Engineer: The target is shikimate kinase from a Cyclobacteriaceae bacterium.

Target sequence: MPKIFIIGMPGSGKSTIGELLADRLGLPFFDLDEVIVEQEGASVSSIFEVEGEKYFREVESENLKDVTGQNESFVMATGGGSPCYHSGMEWMNEHGTTVFIDVSPEVLIERTSRQKDRPLLKANPRERVNQLYEERIHIYQKAQIHVQAEGLSVEELVEQLREKLDPFF

Starting minibinder: QLTAEEYKDIIDFLVELIFYLRRQLAKAEKEGDSSSSSEKIKELIAELDYLKDMLEDVEEEYEEAKEEEERRRRQ

Here is the predicted structure of the unmutated complex.
Amino acid sequence: MPKIFIIGMPGSGKSTIGELLADRLGLPFFDLDEVIVEQEGASVSSIFEVEGEKYFREVESENLKDVTGQNESFVMATGGGSPCYHSGMEWMNEHGTTVFIDVSPEVLIERTSRQKDRPLLKANPRERVNQLYEERIHIYQKAQIHVQAEGLSVEELVEQLREKLDPFF
Amino acid sequence: QLTAEEYKDIIDFLVELIFYLRRQLAKAEKEGDSSSSSEKIKELIAELDYLKDMLEDVEEEYEEAKEEEERRRRQ
Repeated sequence: MPKIFIIGMPGSGKSTIGELLADRLGLPFFDLDEVIVEQEGASVSSIFEVEGEKYFREVESENLKDVTGQNESFVMATGGGSPCYHSGMEWMNEHGTTVFIDVSPEVLIERTSRQKDRPLLKANPRERVNQLYEERIHIYQKAQIHVQAEGLSVEELVEQLREKLDPFF
Repeated sequence: QLTAEEYKDIIDFLVELIFYLRRQLAKAEKEGDSSSSSEKIKELIAELDYLKDMLEDVEEEYEEAKEEEERRRRQ
């Protein structure tokens, strides 16, 4: 029974793609940040303000492992940092199939600029996206399956993922 | 109008960027014995304040989108 982890830059569409993929495969869907929020009884912003990053990374790792141990099969959308802390990438590669949704920095910059009423990034959006990308790309590249999302609809991307996942079933 | 899932992707981005910038702020404070460090610290604080306000707004929009999608499913 497959355990599928969706990883990639924050803003790459992991939850959107993961939910549709789970539906197409007939598997349960988990969003790791939602699991954390439910477990903690607090919003993500509240967890940051009260406890900070170290605590967040600890509960992120614990919940990743708990969901994986308690379920025989799933698609899980992970947070952008999930692979990067507590050996998360290595752990996920050992316990299931990792899928990197590869979105160029240029596309991420465009997506973060689209909030019509208020920009997500007030200054230096290219610099901020590039800084985060450079910090993390070498880890994401260790995923077992890579898919290039640029130029594809969500439906097209999910169909490509189904085809690439077939050998792992 | 964005879907609940699209809001989740934005939340993930804001979260990870806030964490990144907090680490940059901590680094600048440890180096912080010069006027250039003081100006960098002020810029990071302002950027973090902006992003934290944005995250709260997006979390509210996410909850509204989630409730609307549940309402449509019940019809």

Analyst: Every structure and every change in binding here is a prediction, not a measurement.

Engineer: Is L17K, in the binder's first helix, likely to strengthen binding?

Analyst: No, it probably weakens it greatly. Leu17 rests against the target's Arg128. Lysine gains a hydrogen bond to the target's Ala123 backbone but puts a positive charge beside that arginine, and repulsion may outweigh the gain.

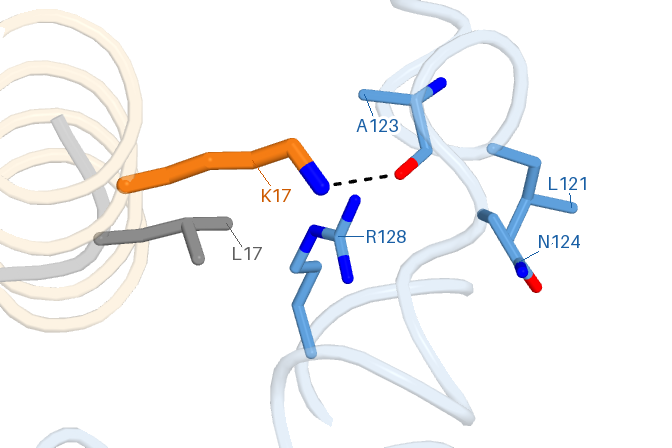
L17K near the target's Ala123 and Arg128, with the old side chain gray, the new one orange and target residues blue. Each close-up shows one of several predicted models, with close polar atoms joined by dashes; the text goes by what most predictions agree on, which may be fewer bonds.

Engineer: True or false: E16R, in the same helix, would cost some binding.

Analyst: True, a loss is predicted. Glu16 forms salt bridges with the target's Arg57 and Arg136 and a hydrogen bond to its Gly81 backbone. Arginine trades these for a bridge to the target's Asp33, and probably repels Arg57.

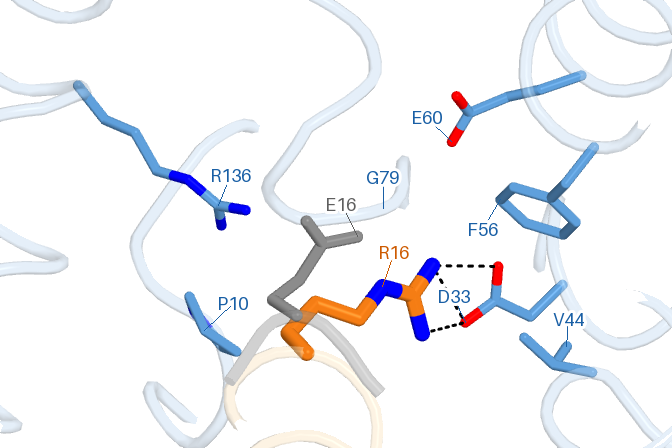
E16R with the target's Pro10, Asp33 and Arg136.

Engineer: Tell me whether E59Y, in the second helix, improves affinity.

Analyst: No, predicted affinity drops. Glu59 hydrogen-bonds to the target's Val44 and Ser45 backbone and the Ser45 side chain. Tyrosine merely leans on the target's Ser43, apparently a poor exchange.

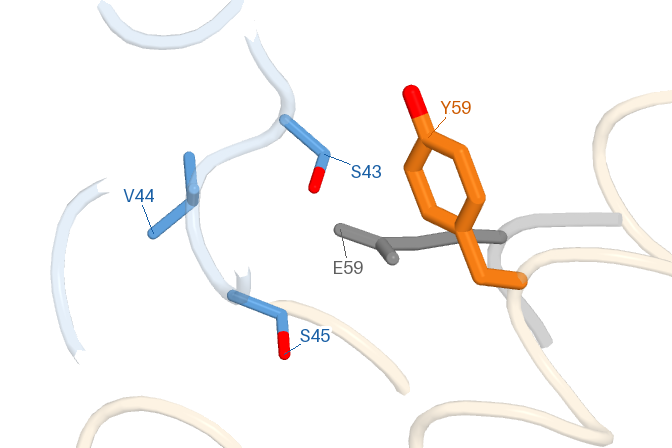
E59Y with the target's Ser43, Val44 and Ser45.

Engineer: What happens to affinity with D57W, also in the second helix?

Analyst: It holds steady in the prediction. Asp57's salt bridge to the target's Arg118 gives way to tryptophan lying against that arginine, perhaps an even trade. The template, our best design so far, remains the starting sequence.

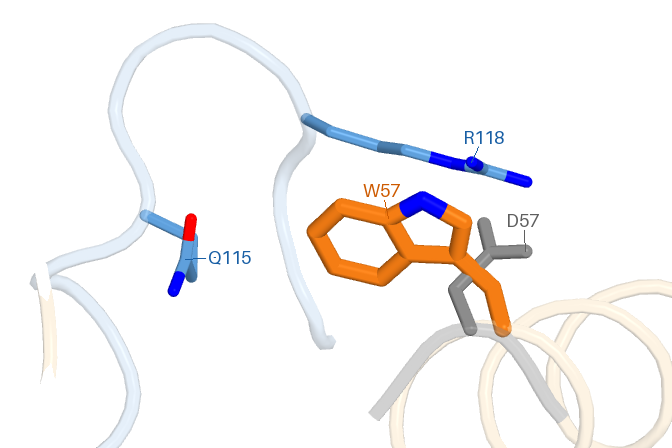
D57W with the target's Gln115 and Arg118.

Engineer: If the first-helix variant F19R were built, would it beat the template?

Analyst: Probably not; it would fall far short. Phe19 nestles among the target's Phe48, Glu53, Phe56 and Arg57. With arginine, the binder cannot be placed confidently, so I can only infer that this partly aromatic pocket suits a ring better than a positive charge.

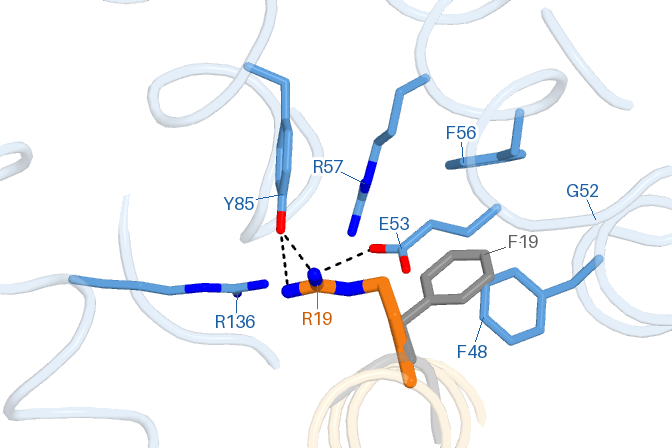
F19R with the target's Phe48, Glu53, Phe56 and Arg57.

Engineer: Is K52L, in the second helix, likely to strengthen binding?

Analyst: Yes, likely. Lys52 has no lasting contact with the target, whereas leucine settles against the target's Phe48. Covering that nonpolar ring plausibly explains the gain. Leu52 joins the template.

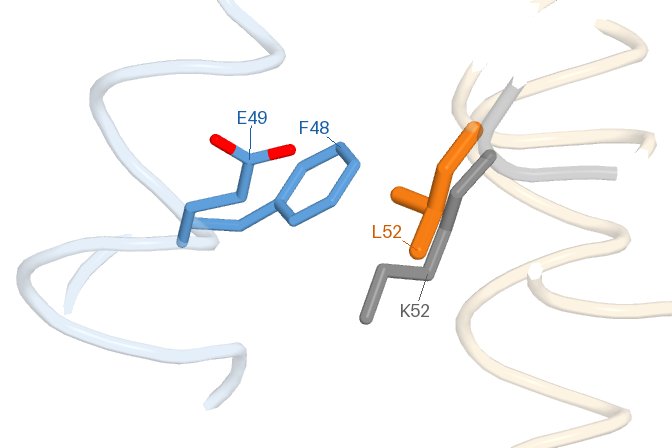
K52L with the target's Phe48 and Glu49.

Engineer: True or false: E6Y, early in the first helix, would cost some binding.

Analyst: True, the modelled binding weakens. Glu6 only grazes the target's Thr16. Tyrosine also brushes the target's Arg111, Arg114 and Gln115 without settling anywhere. Such faint contacts don't explain the loss well.

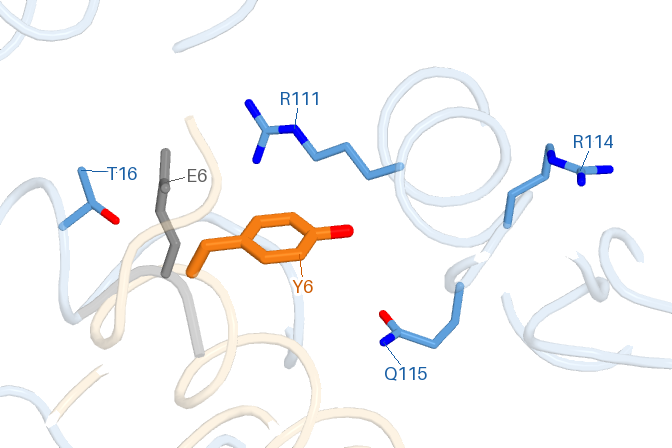
E6Y with the target's Thr16, Arg111, Arg114 and Gln115.

Engineer: Does D9E, a turn further along, improve affinity?

Analyst: No, predicted affinity drops sharply. Asp9 hydrogen-bonds to the target's backbone at Lys14, Ser15 and Thr16, and to the Thr16 side chain. Glutamate bonds to the Gly13 and Lys14 backbone but loses Ser15 and Thr16. The charge is the same, so the extra length probably spoils the fit.

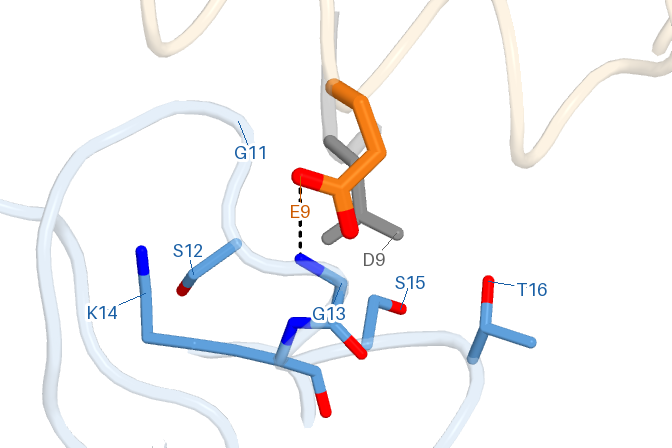
D9E with the target's Gly13, Lys14, Ser15 and Thr16.

Engineer: What happens to affinity with E59H, back in the second helix?

Analyst: It is predicted to fall steeply. Histidine only skims the target's Ser43 and Ser45, and Glu59's hydrogen bonds disappear, as they do with tyrosine. Neither ring seems able to stand in for a carboxylate accepting bonds from the backbone.

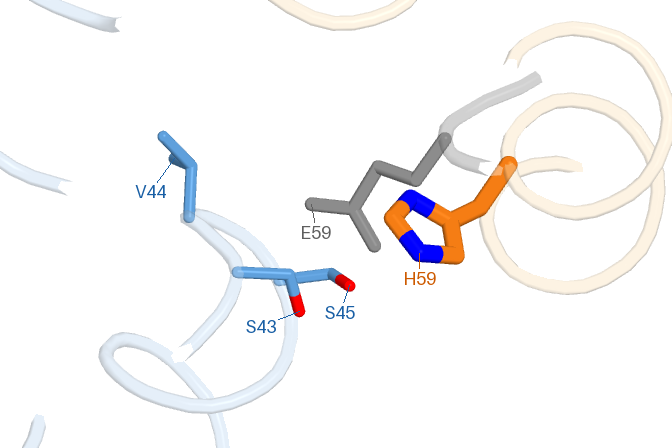
E59H with the target's Ser43, Val44 and Ser45.

Engineer: Would E5A, near the start of the first helix, beat the template at binding?

Analyst: Most likely, yes. Glu5 touches the target's Ser15 and Thr16 but also lies against its negatively charged Glu19. Alanine keeps the Ser15 and Thr16 contacts and presumably relieves the repulsion. The template now carries Ala5 and Leu52.

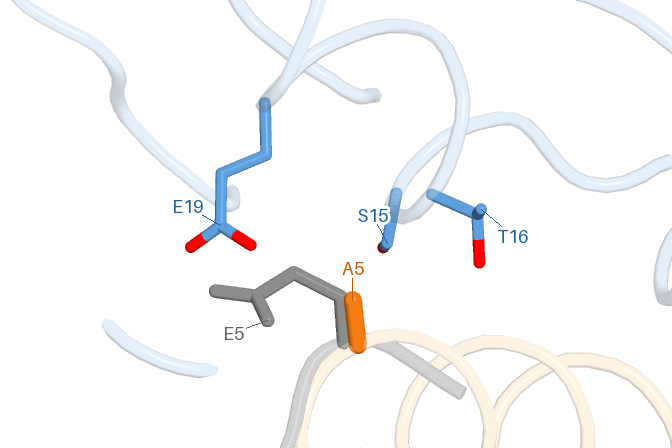
E5A with the target's Ser15, Thr16 and Glu19.

Engineer: Is E16D, in the first helix, likely to strengthen binding?

Analyst: No, it probably weakens it greatly. Aspartate keeps the links to the target's Arg57, Arg136 and Gly81 but loses the packing against Pro10 and Gly80. The binder's Asp9 also loses hydrogen bonds to the target's backbone. Taken with the arginine round, this suggests the position needs both glutamate's charge and its reach.

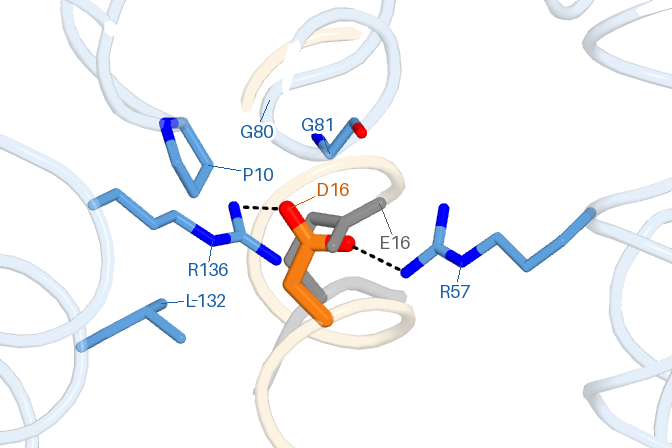
E16D with the target's Pro10, Arg57, Gly81 and Arg136.

Engineer: True or false: L14Y, in the same helix, would cost some binding.

Analyst: False; binding is expected to hold. Leucine and tyrosine alike hardly reach the target's Leu120, so the extra bulk seems to offer little. Leu14 stays.

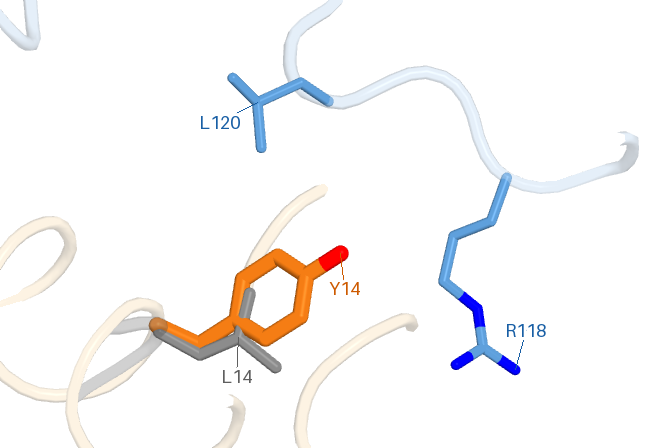
L14Y with the target's Arg118 and Leu120.

Engineer: Tell me whether the neighboring replacement F13T improves affinity.

Analyst: No, computed affinity drops. Phe13 fills a largely nonpolar pocket formed by the target's Pro10, Thr112, Leu120, Leu121 and Val129. Threonine keeps only Leu120 and adds a hydrogen bond to the target's Gly11 backbone, probably too little to repay the lost packing.

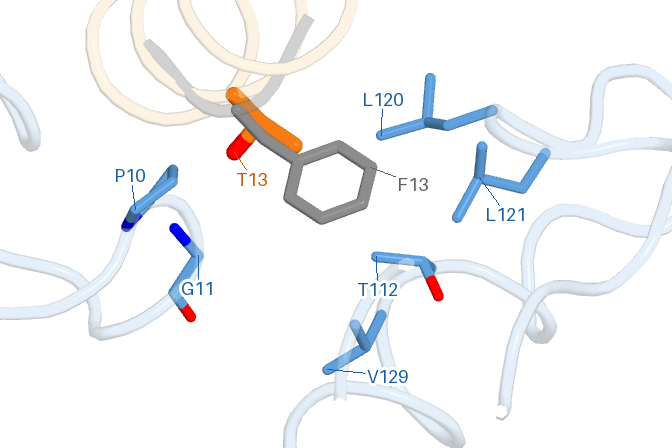
F13T with the target's Pro10, Thr112, Leu120, Leu121 and Val129.

Engineer: What happens to affinity with I18L, further along that helix?

Analyst: Predicted affinity rises. Both side chains lie against the target's Phe48. Elsewhere, the binder's Glu61 gains a salt bridge to the target's Arg118, while the binder's Val15 and Leu55 lose touch with Phe48. Leucine's shape may fit better, but the contacts don't settle why. Leu18 enters the template.

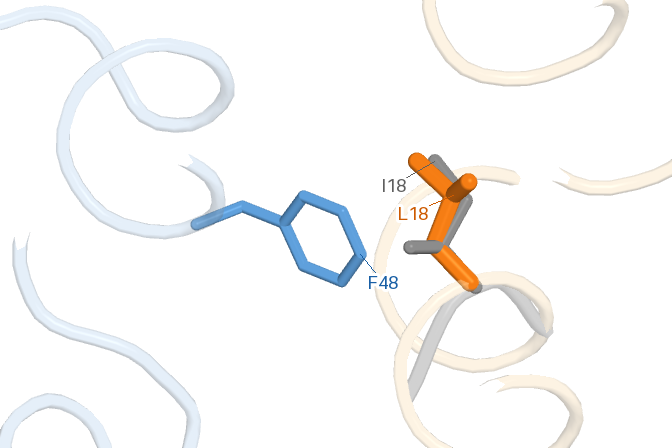
I18L with the target's Phe48.

Engineer: If I10Y were built into the first helix, would it beat the template?

Analyst: Probably not; they'd be even. Ile10 just brushes the target's Gln115. Tyrosine makes firmer contact there, but the binder's Tyr50 slips off the target's Lys122, so the changes may cancel. Ile10 stays.

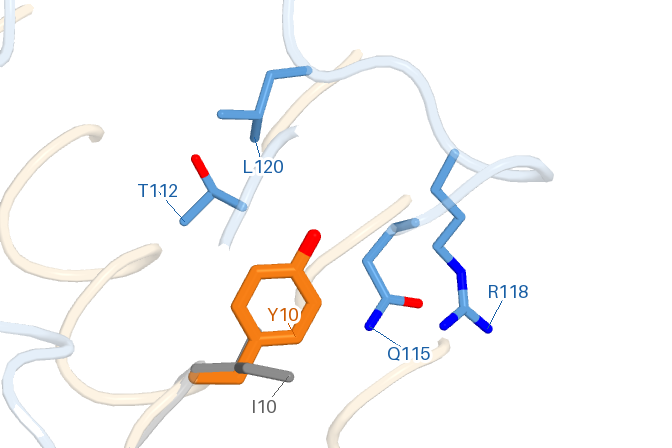
I10Y with the target's Gln115, Arg118 and Leu120.

Engineer: Is L51A, in the second helix, likely to strengthen binding?

Analyst: No, probably neutral. Leu51 scarcely meets the target's Leu120, and alanine makes no stable contact, so there seems little to lose. The template keeps leucine.

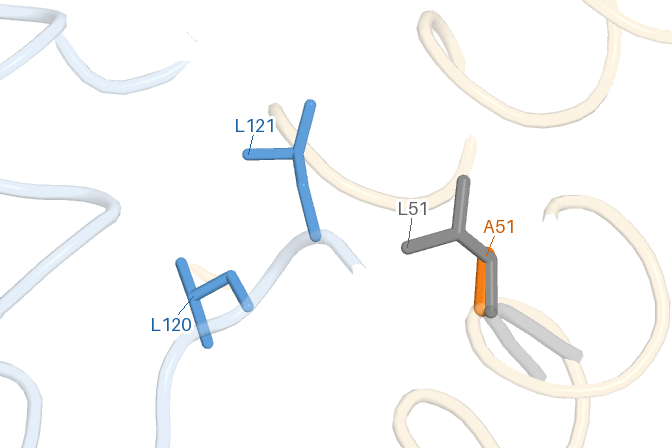
L51A with the target's Leu120 and Leu121.

Engineer: True or false: Y20F, in the first helix, would cost some binding.

Analyst: False; the prediction is that binding is retained. Phenylalanine gives up Tyr20's hydrogen bond to the target's Gln131, yet still rests on Gln131 and Leu132 and adds contact with Glu135. The hydroxyl appears dispensable. The template is unchanged.

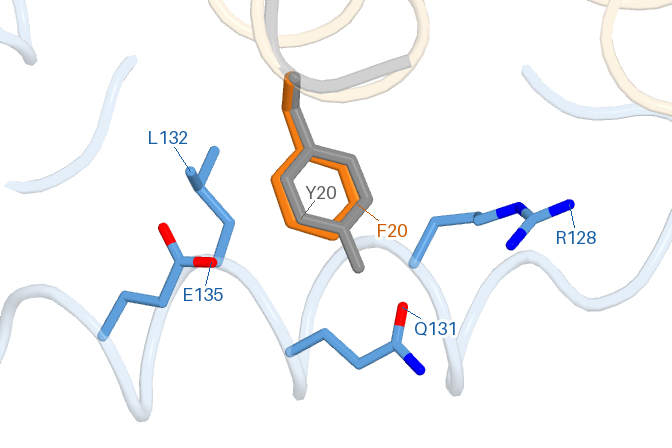
Y20F with the target's Gln131, Leu132 and Glu135.

Engineer: Which design comes out best overall?

Analyst: The one carrying E5A, I18L and K52L. It is predicted to bind far better than the start, with a confidently modelled interface.

Final sequence: QLTAAEYKDIIDFLVELLFYLRRQLAKAEKEGDSSSSSEKIKELIAELDYLLDMLEDVEEEYEEAKEEEERRRRQ

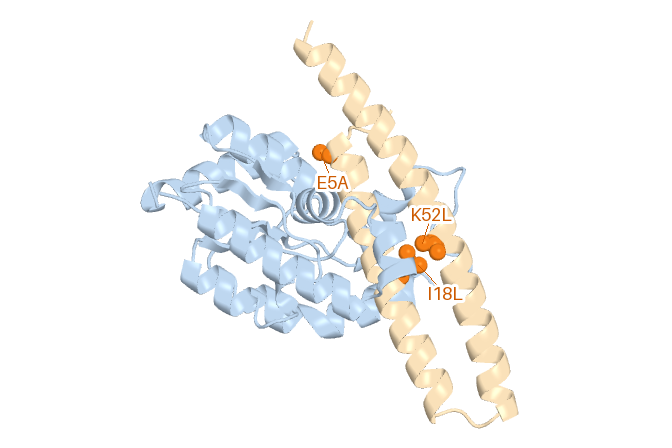
The final complex, with the target pale blue, the binder pale orange and the side chains that differ from the start as orange spheres.

Engineer: So what does this target want from a binder?

Analyst: The predictions favor acidic side chains of particular lengths. The binder needs aspartate at position 9 for the target's backbone from Lys14 to Thr16, and glutamate at 16 for the target's Arg57 and Arg136. Glutamate is also preferred at 59, for the target's Val44 and Ser45.

They favor nonpolar packing too: phenylalanine at binder position 13 beside the target's Pro10 and Val129, phenylalanine at 19 beside its Phe48 and Phe56, and leucines at 18 and 52 against Phe48. Alanine suits position 5, near the target's Glu19. Binder positions 10, 14, 20, 51 and 57 tolerate the replacements tried, without gaining from them.

The predictions argue against positive charges at binder positions 16, 17 and 19, all close to target arginines, and against an acid at 5. They also disfavor rings at 59, tyrosine at 6, a small polar residue at 13, and swapping aspartate and glutamate at 9 or 16, where keeping the charge is not enough.